Substitutions in a minibinder against a Rhizobium Tat pathway signal protein

The starting design is a 74-residue minibinder modelled with a loop lying along a strand of its target, a Tat pathway signal protein from an unclassified Rhizobium (possibly a single domain of it). All structures and binding effects here are computed estimates that await experimental confirmation.

Target sequence: MMAAATLPGQLLAQEARLSVELNEVAPSEKGCKLTFVATNGLARSLDKASFEFVLFDGKGLVERMAVLDFRDLPAGKMKVRQFDLAGTKCDQVKSLLINDAPVCTGEGVAKDACMKALATGSKLPVELKG

Starting design: MSIDPSLFEGYFISDDPAAAEEFAREMARLIRRNGREFREEGLTDAQIEARLRRLKREEPGRFYALLAEVRRAA

Here is the predicted structure of the unmutated complex.
């Protein structure tokens, strides 16, 4: 009956995202340093967030798996997180996958919130999927 | 203390030592519960750690895959 039932804000406001974007892959003294930009677009702060990454080589084989501790990601904030993967050569990192979020905690945060809201991207030819 | 957190260096990457210790405790729990070969043998903590260290040294890819598997089976 009411045409007003179709609210414009419903189309734009319903996709709150937890964005993780690969920003840099650079050699380090002991391995390969990965830099990510994480933007918590959720309404709730994350007190602790960690993600399981899978690193693939040029043949599509799993080169390495690691859980990267992004620590706190406050609501509405952008954070830069860097991780030095000792023993990994950067030229062997051809693509990345976020496979799971083993830790996703905060007040009012459901256990599956991080993976459900996850949006991945990359500034580099190396893809980041999840 | 059953399993030394240093066993998981290179898999759990964090600047926080307390987080690493908590991770190791949870992993030890999951390995016993979900690690089929470790449950069936009735192994002690020391025997589990020794087997994990051997696997990490000899077949690191399989070691890391095992850790991911037991965590997801939980």
């Amino acid at each position: 009956m009411m045409a007003a039932a179709t609210l414009p804000g419903q189309l734009l406001a319903q996709e709150a995202r937890l964005s993780v974007e690969l920003n840099e892959v650079a050699p380090s003294e002991k391995g390969c340093k990965l830099t990510f930009v994480a933007t918590n677009g959720l309404a709730r702060s994350l007190d602790k967030a960690s993600f399981e990454f899978v690193l693939f080589d040029g043949k599509g084989l799993v080169e390495r798996m690691a859980v990267l501790d992004f620590r706190d990601l406050p609501a509405g904030k952008m954070k830069v997180r860097q991780f030095d993967l000792a023993g990994t050569k950067c030229d062997q990192v051809k693509s990345l996958l976020i496979n799971d979020a083993p830790v996703c905690t905060g007040e009012g945060v459901a256990k599956d919130a991080c993976m459900k809201a996850l949006a991945t991207g990359s500034k580099l030819p190396v893809e980041l999927k999840g | 203390m059953s399993i030394d957190p240093s066993l998981f260096e290179g898999y759990f990457i964090s600047d926080d030592p307390a987080a690493a210790e908590e991770f190791a405790r949870e992993m030890a729990r999951l390995i016993r519960r979900n690690g089929r070969e470790f449950r069936e043998e009735g192994l002690t903590d020391a025997q589990i750690e020794a087997r994990l260290r051997r696997l990490k040294r000899e077949e690191p890819g399989r070691f890391y895959a095992l850790l991911a598997e037991v965590r997801r089976a939980a």

The binder's loop runs through G10, Y11, F12, I13 and S14, and its backbone hydrogen-bonds to target R64, V67 and D69. From helix 4, binder R71 forms salt bridges with target E52 and D100, and R72 with target E52. From helix 1, E22 pairs with target K48. Each mutant is compared with the template, the best design up to that point, and substitutions always refer to the binder.

The first mutant, F12->Y, adds a hydroxyl to a loop ring that rests against target V67 and D69. Against the target, this variant is predicted to perform on par with the template. The tyrosine keeps those contacts and hydrogen-bonds to target K48 and D69. Binder D15 gains a salt bridge to target R71 while E22 loses its bridge to target K48, so gains and losses may cancel. The template is unchanged.

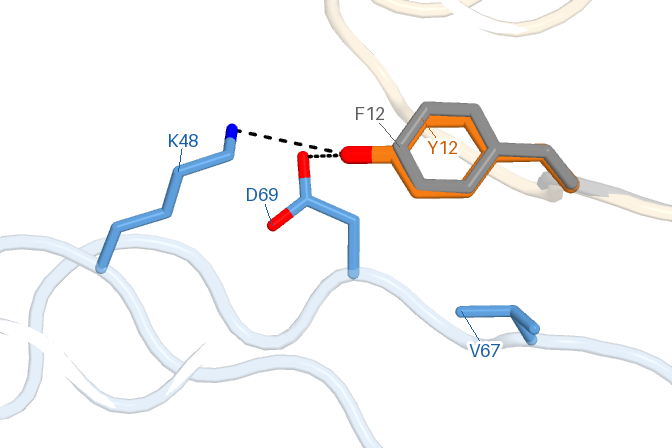
F12->Y beside target K48, V67 and D69, with the old side chain in gray, the new one in orange and target residues in blue. Throughout, dashed lines are the polar contacts of just the one model drawn; the description keeps to bonds found in a majority of the models.

G10->V/Y11->F/R72->L alters two loop residues and one in helix 4. The backbone of G10 bonds to target R64, Y11 hydrogen-bonds to target E52 and covers M65, A66 and V67, and R72 pairs with target E52. The combination is predicted to impair binding and is dropped. The backbone bonds survive, but F11 keeps its side-chain contact only with target M65, and L72 merely grazes E52. Removing polar partners of this carboxylate is a plausible cause, though no substitution is isolated.

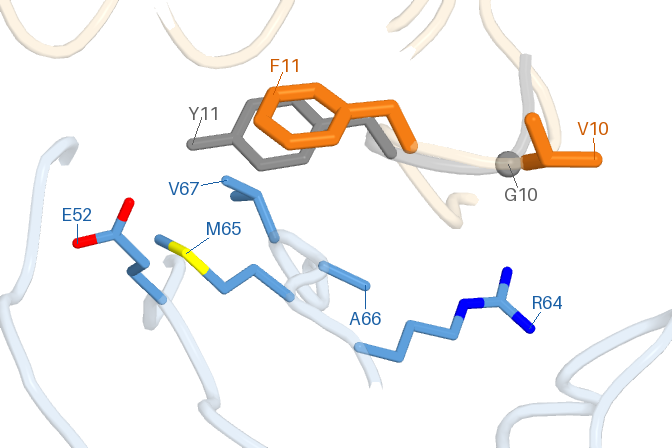
Y11->F and G10->V with target E52, R64, M65, A66 and V67.

F12->Y/R25->E again replaces the ring lying on target V67 and D69, and reverses a helix 1 charge that has no steady target contact. The pair is predicted to be neutral for binding. Y12 again hydrogen-bonds to target D69, E25 finds no partner, and binder A68 loses touch with target M65. The added bond appears to bring little in this background, and the template stays.

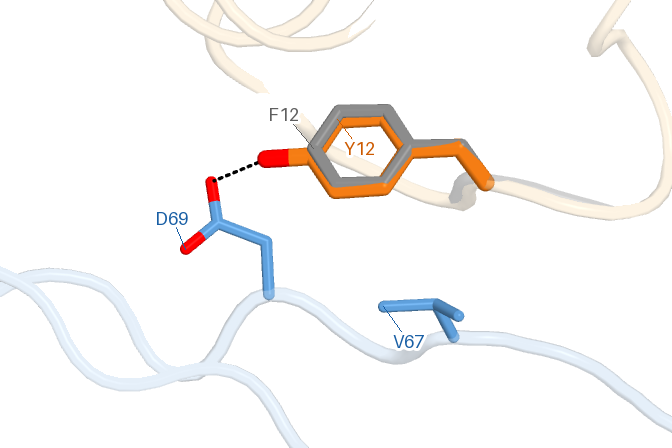
F12->Y with target V67 and D69.

R62->E reverses the charge of a helix 4 residue with no stable target contact. If it is introduced, the expected result for binding is no change. The glutamate also makes no lasting contact, which probably explains the tolerance. It is not retained.

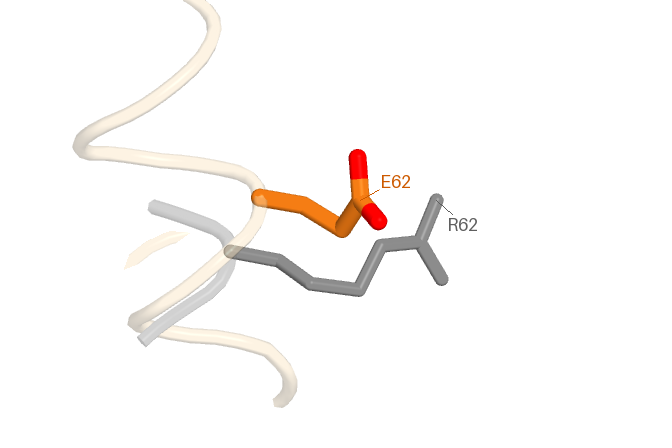
R62->E, with no target residue near enough to be drawn.

F12->W/E69->R enlarges the loop ring that touches target V67 and D69 and reverses the charge of binder E69, a helix 4 residue with no steady partner. This variant is predicted to perform better than the template and replaces it. W12 lies against target V67, P102 and V103, while R69 remains without a partner. Binder I13 gains contact with target A66 and D15 pairs with target R71, although the bridge from E22 to target K48 is lost. Wider nonpolar contact may help, as may a more positive charge on helix 4, and the two cannot be separated.

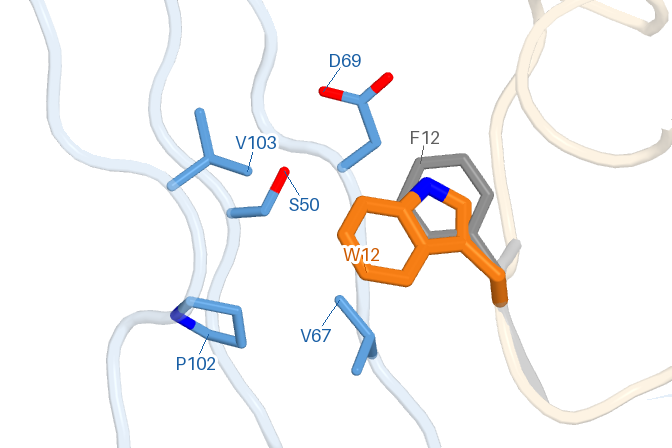
F12->W with target S50, V67, D69, P102 and V103.

Y11->F/A68->V removes the loop hydroxyl that bonds to target E52 and enlarges a helix 4 alanine next to target M65. The pair is expected to impair binding severely and is discarded. F11 still covers target M65, A66 and V67 but cannot hydrogen-bond to E52. V68 now presses against that same carboxylate, and W12 shifts from target P102 to D69. Giving a charged group a nonpolar neighbor while removing a donor is likely costly, although the share of each substitution is unknown.

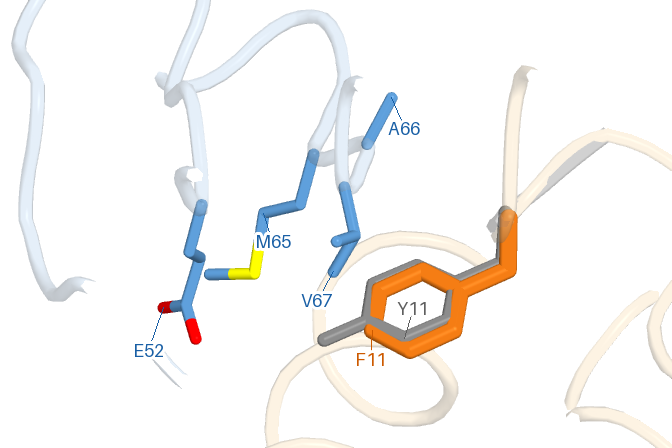
Y11->F with target E52, M65, A66 and V67.

I13->V/G61->L/Y64->E spans the loop and helix 4. I13 pairs its backbone with target V67 and D69 and nestles against A66, L68, F83 and L85. G61 only brushes target V62 and E63, and Y64 leans on target R64 and M65. The set is predicted to be favorable for binding, and all three substitutions enter the template. V13 keeps the isoleucine's contacts except target A66, L61 reaches target V62, and E64 hydrogen-bonds to the backbone of target M65 while touching that residue. W12 trades target P102 and V103 for D69, and E22 regains target K48. Firmer anchoring of helix 4 is a reasonable inference, but this mutant cannot apportion credit.

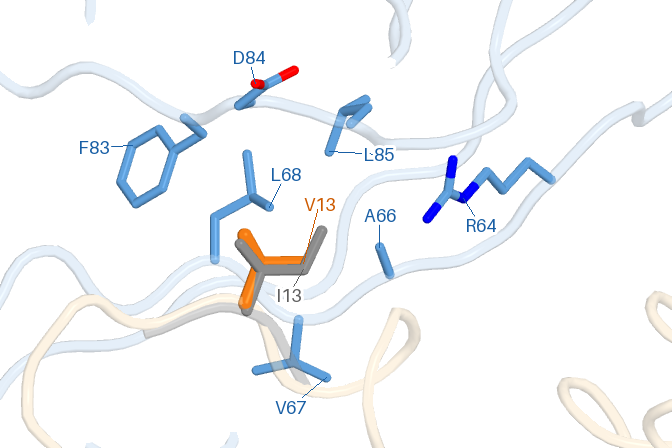
I13->V among target A66, V67, L68, F83 and L85.

E64->N/R72->D changes the helix 4 glutamate bonded to the backbone of target M65 and the arginine that now bridges target E52 and D100. If both are introduced, the predicted result is a large impairment. N64 scarcely reaches target M65, and D72 puts a negative charge near target D100. Binder Y11 also loses target E52, M65 and A66. Charge repulsion and the missing backbone bond may both contribute, and the template is kept.

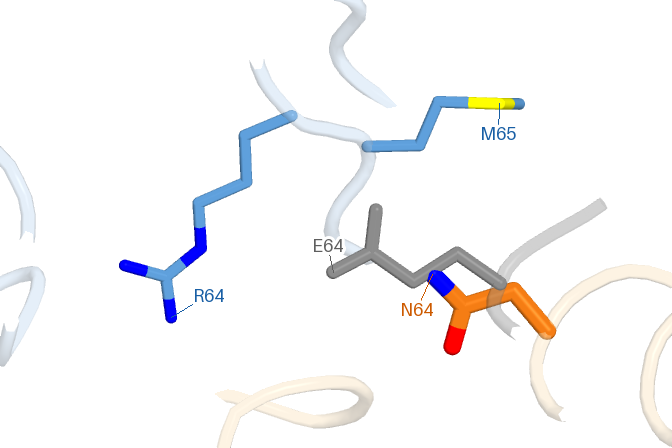
E64->N with target R64 and M65.

E22->D/E64->W/R72->L shortens the helix 1 partner of target K48 and puts hydrophobic residues at the helix 4 positions that bond to target M65 and to E52 and D100. This variant is predicted to perform far worse than the template and is dropped. The model cannot place it on the target with confidence, so no new contacts can be described. Disturbing several polar anchors at once is a possible explanation.

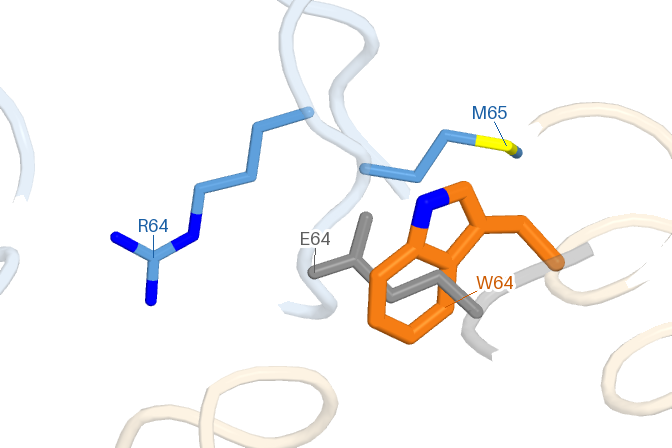
E64->W with target R64 and M65.

W12->Y reduces the loop ring, which in this template touches target S50, V67 and D69. The substitution is predicted to improve binding and is carried forward. Y12 stays against target V67 and D69 and adds a hydrogen bond to D69, while V13 loses contact with target L85. Tyrosine made the same bond in the starting design with no predicted gain over phenylalanine, so the bond alone is an incomplete explanation. Tryptophan had already lost target P102 and V103, and the smaller ring may suit the revised interface better.

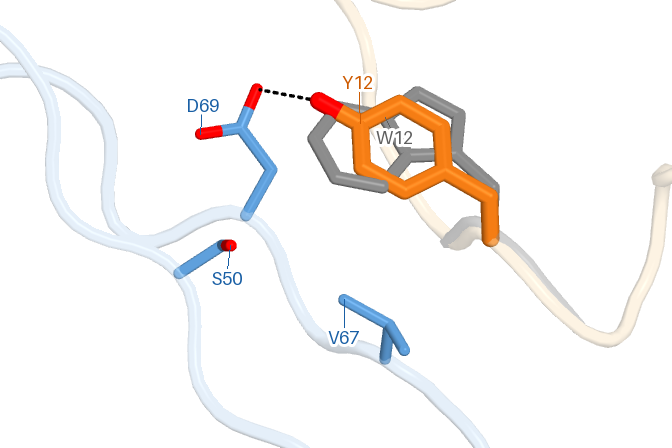
W12->Y with target S50, V67 and D69.

G10->W/Y11->K replaces the loop glycine whose backbone bonds to target R64 and the tyrosine spanning target E52, M65, A66 and V67. The pair is predicted to be strongly unfavorable for binding and is not kept. The binder shifts on the target. W10 lies against target R64 and G87, but K11 retains only its backbone pairing with V67. Y12 loses target D69, and L61 loses target V62. Added bulk, the missing ring or both may displace the loop.

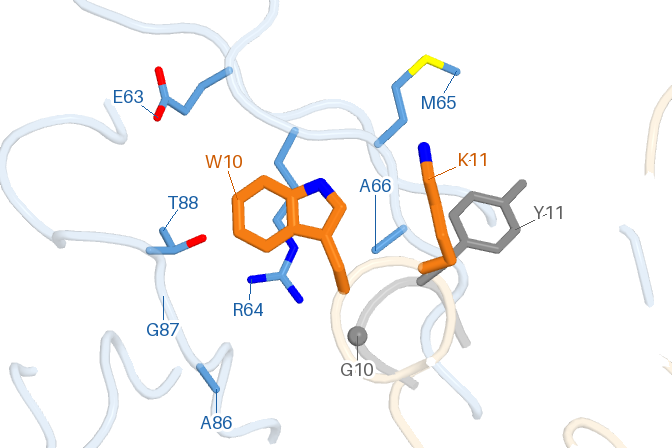
G10->W and Y11->K with target E63, R64, M65, A66 and G87.

R71->F replaces the helix 4 arginine that bridges target E52 and D100 and rests on P102. If it is introduced, the expected result is impaired binding. F71 contacts target V67 and P102, but the salt bridges are gone, as is the hydrogen bond from Y11 to target E52. Gains elsewhere, including a bond from Y12 to target S50, apparently do not compensate. This single substitution suggests that the acidic patch needs a positive partner, and the template keeps its arginine.

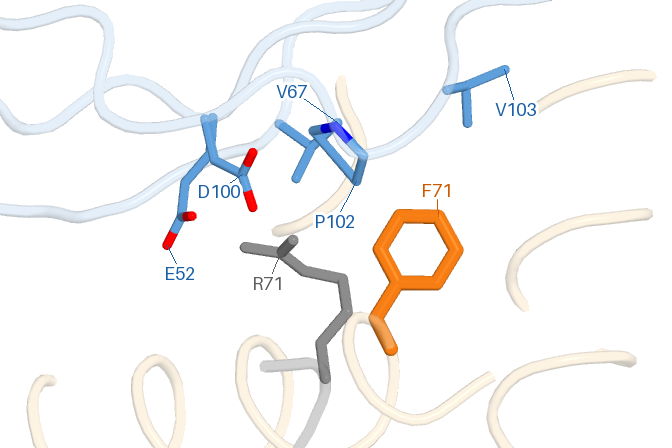
R71->F with target E52, V67, D100, P102 and V103.

L61->G removes a helix 4 side chain that now lies against target V62 and R64. This variant is predicted to perform worse than the template. The glycine has no steady target contact, and other contacts are unchanged. The reversion isolates one part of the earlier triple substitution and supports a contribution from leucine, probably through nonpolar contact and perhaps through helix stability. L61 stays.

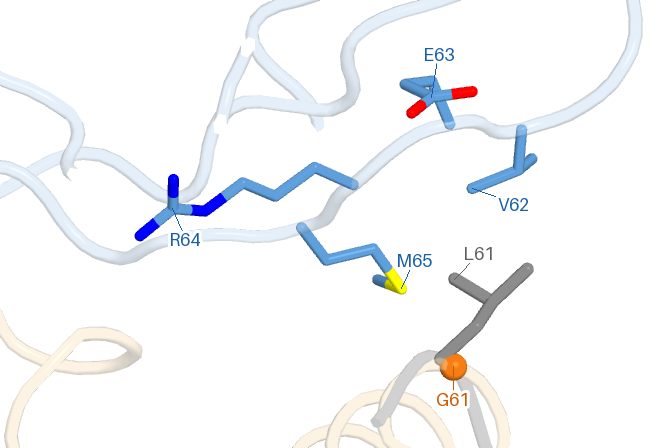
L61->G with target V62, E63, R64 and M65.

V13->K/S14->T changes the loop valine that pairs with the target strand and touches L68 and F83, along with the serine that hydrogen-bonds to target D69. The pair is predicted to impair binding severely and is discarded. No reliable bound arrangement emerges. A charged lysine would be poorly suited to the hydrophobic site that valine and isoleucine both occupy, although an effect of the threonine cannot be excluded.

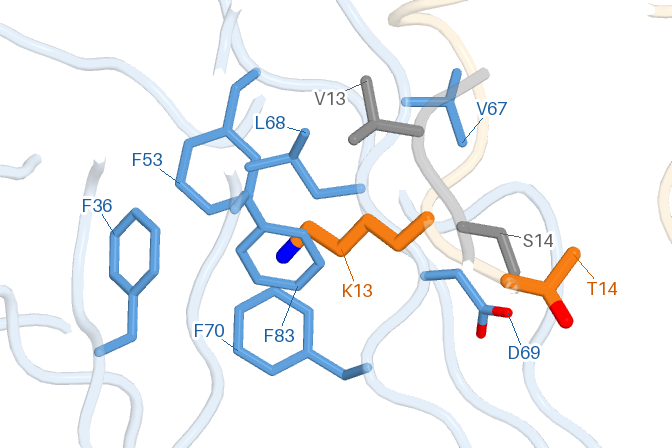
V13->K and S14->T laid onto the template's pose, with target F36, F53, V67, L68, D69 and F83.

A19->R/L61->Y/A68->V enlarges three residues. A19 in helix 1 skims target D69, L61 contacts target V62 and R64, and A68 lightly touches target E52 and M65. The set is predicted to be strongly unfavorable for binding and is dropped. R19 forms a salt bridge with target D69 and a hydrogen bond to S50, but sits close to the like-charged K48. V68 meets target M65, while Y61 makes no steady contact and E64 loses its hold on target M65. The larger side chains may unseat helix 4, though their effects are not separated.

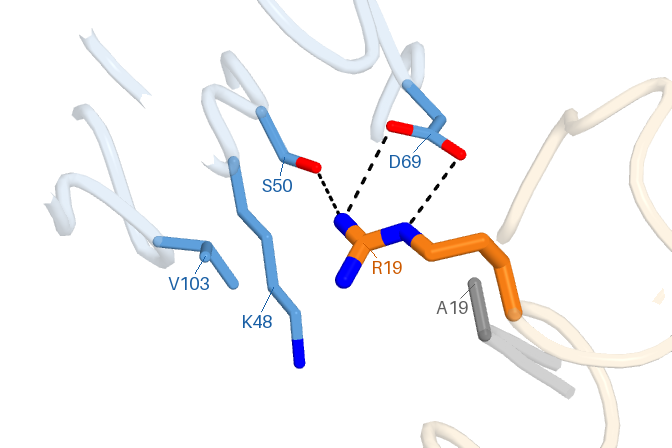
A19->R with target K48, S50, D69 and V103.

E64->M replaces the helix 4 glutamate that touches target M65 and bonds to its backbone. If it is introduced, the predicted result is weaker binding. Methionine preserves the contact but loses the hydrogen bond. Y11 also loses target A66, while V13 regains target L85. Nonpolar contact alone appears insufficient here, and the template retains E64.

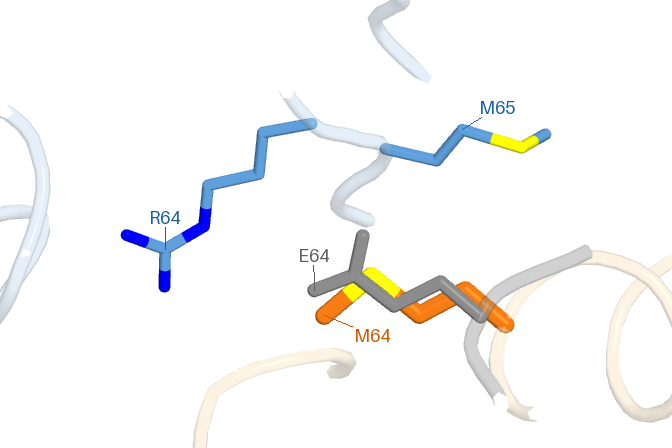
E64->M with target R64 and M65.

Y11->V/E64->D removes the loop ring spanning target E52, M65, A66 and V67 and shortens the acid bonded to target M65. This variant is predicted to perform far worse than the template and is not adopted. D64 keeps the backbone bond and adds a salt bridge to target R64. V11, however, keeps only its backbone pairing, and binder R71 loses target D100 and P102. The contacts point to the missing tyrosine as the likelier cause, without isolating it.

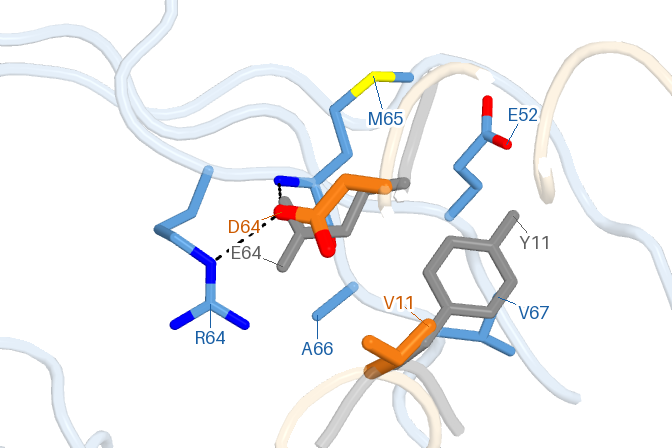
Y11->V and E64->D with target E52, R64, M65, A66 and V67.

The best design overall is the template established by W12->Y. Relative to the start it carries F12->Y/I13->V/G61->L/Y64->E/E69->R. It is predicted to bind far better than the starting design, and its interface is modelled with confidence.

Final design: MSIDPSLFEGYYVSDDPAAAEEFAREMARLIRRNGREFREEGLTDAQIEARLRRLKREEPLRFEALLARVRRAA

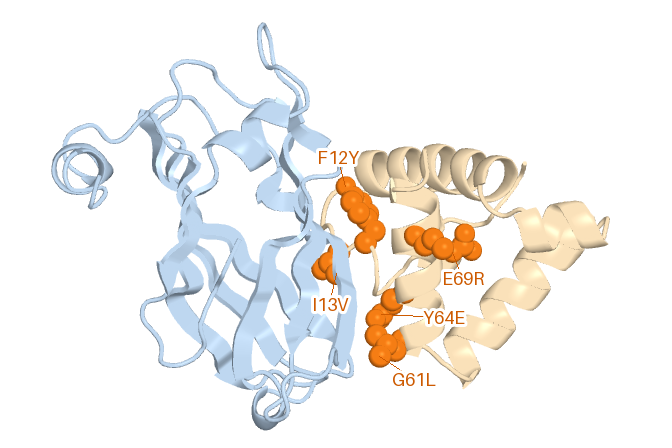
The final complex, with the target in pale blue, the binder in pale orange and side chains that differ from the start as orange spheres.

The predictions favor a binder loop that pairs its backbone with the target strand at R64, V67 and D69. Tyrosine at binder position 11 covers target M65 through V67 and donates a hydrogen bond to E52. Every mutant lacking it fares worse in the predictions, though always alongside other substitutions. Position 12 suits an aromatic ring, with tyrosine preferred to tryptophan in the later template. Position 13 suits valine or isoleucine against target L68 and F83. S14 bonds to target D69, while D15 and E22 pair with target R71 and K48.

On helix 4, the predictions favor leucine at 61 against target V62, glutamate at 64 to accept a bond from the backbone of target M65, and arginines at 71 and 72 facing the acidic patch of target E52 and D100. They argue against nonpolar or acidic replacements for those arginines and, on the evidence of combined mutants only, against a charge at 13 or added bulk at 10 and 68. Charge reversals at binder positions 25 and 62, which make no steady target contact, are predicted to offer nothing.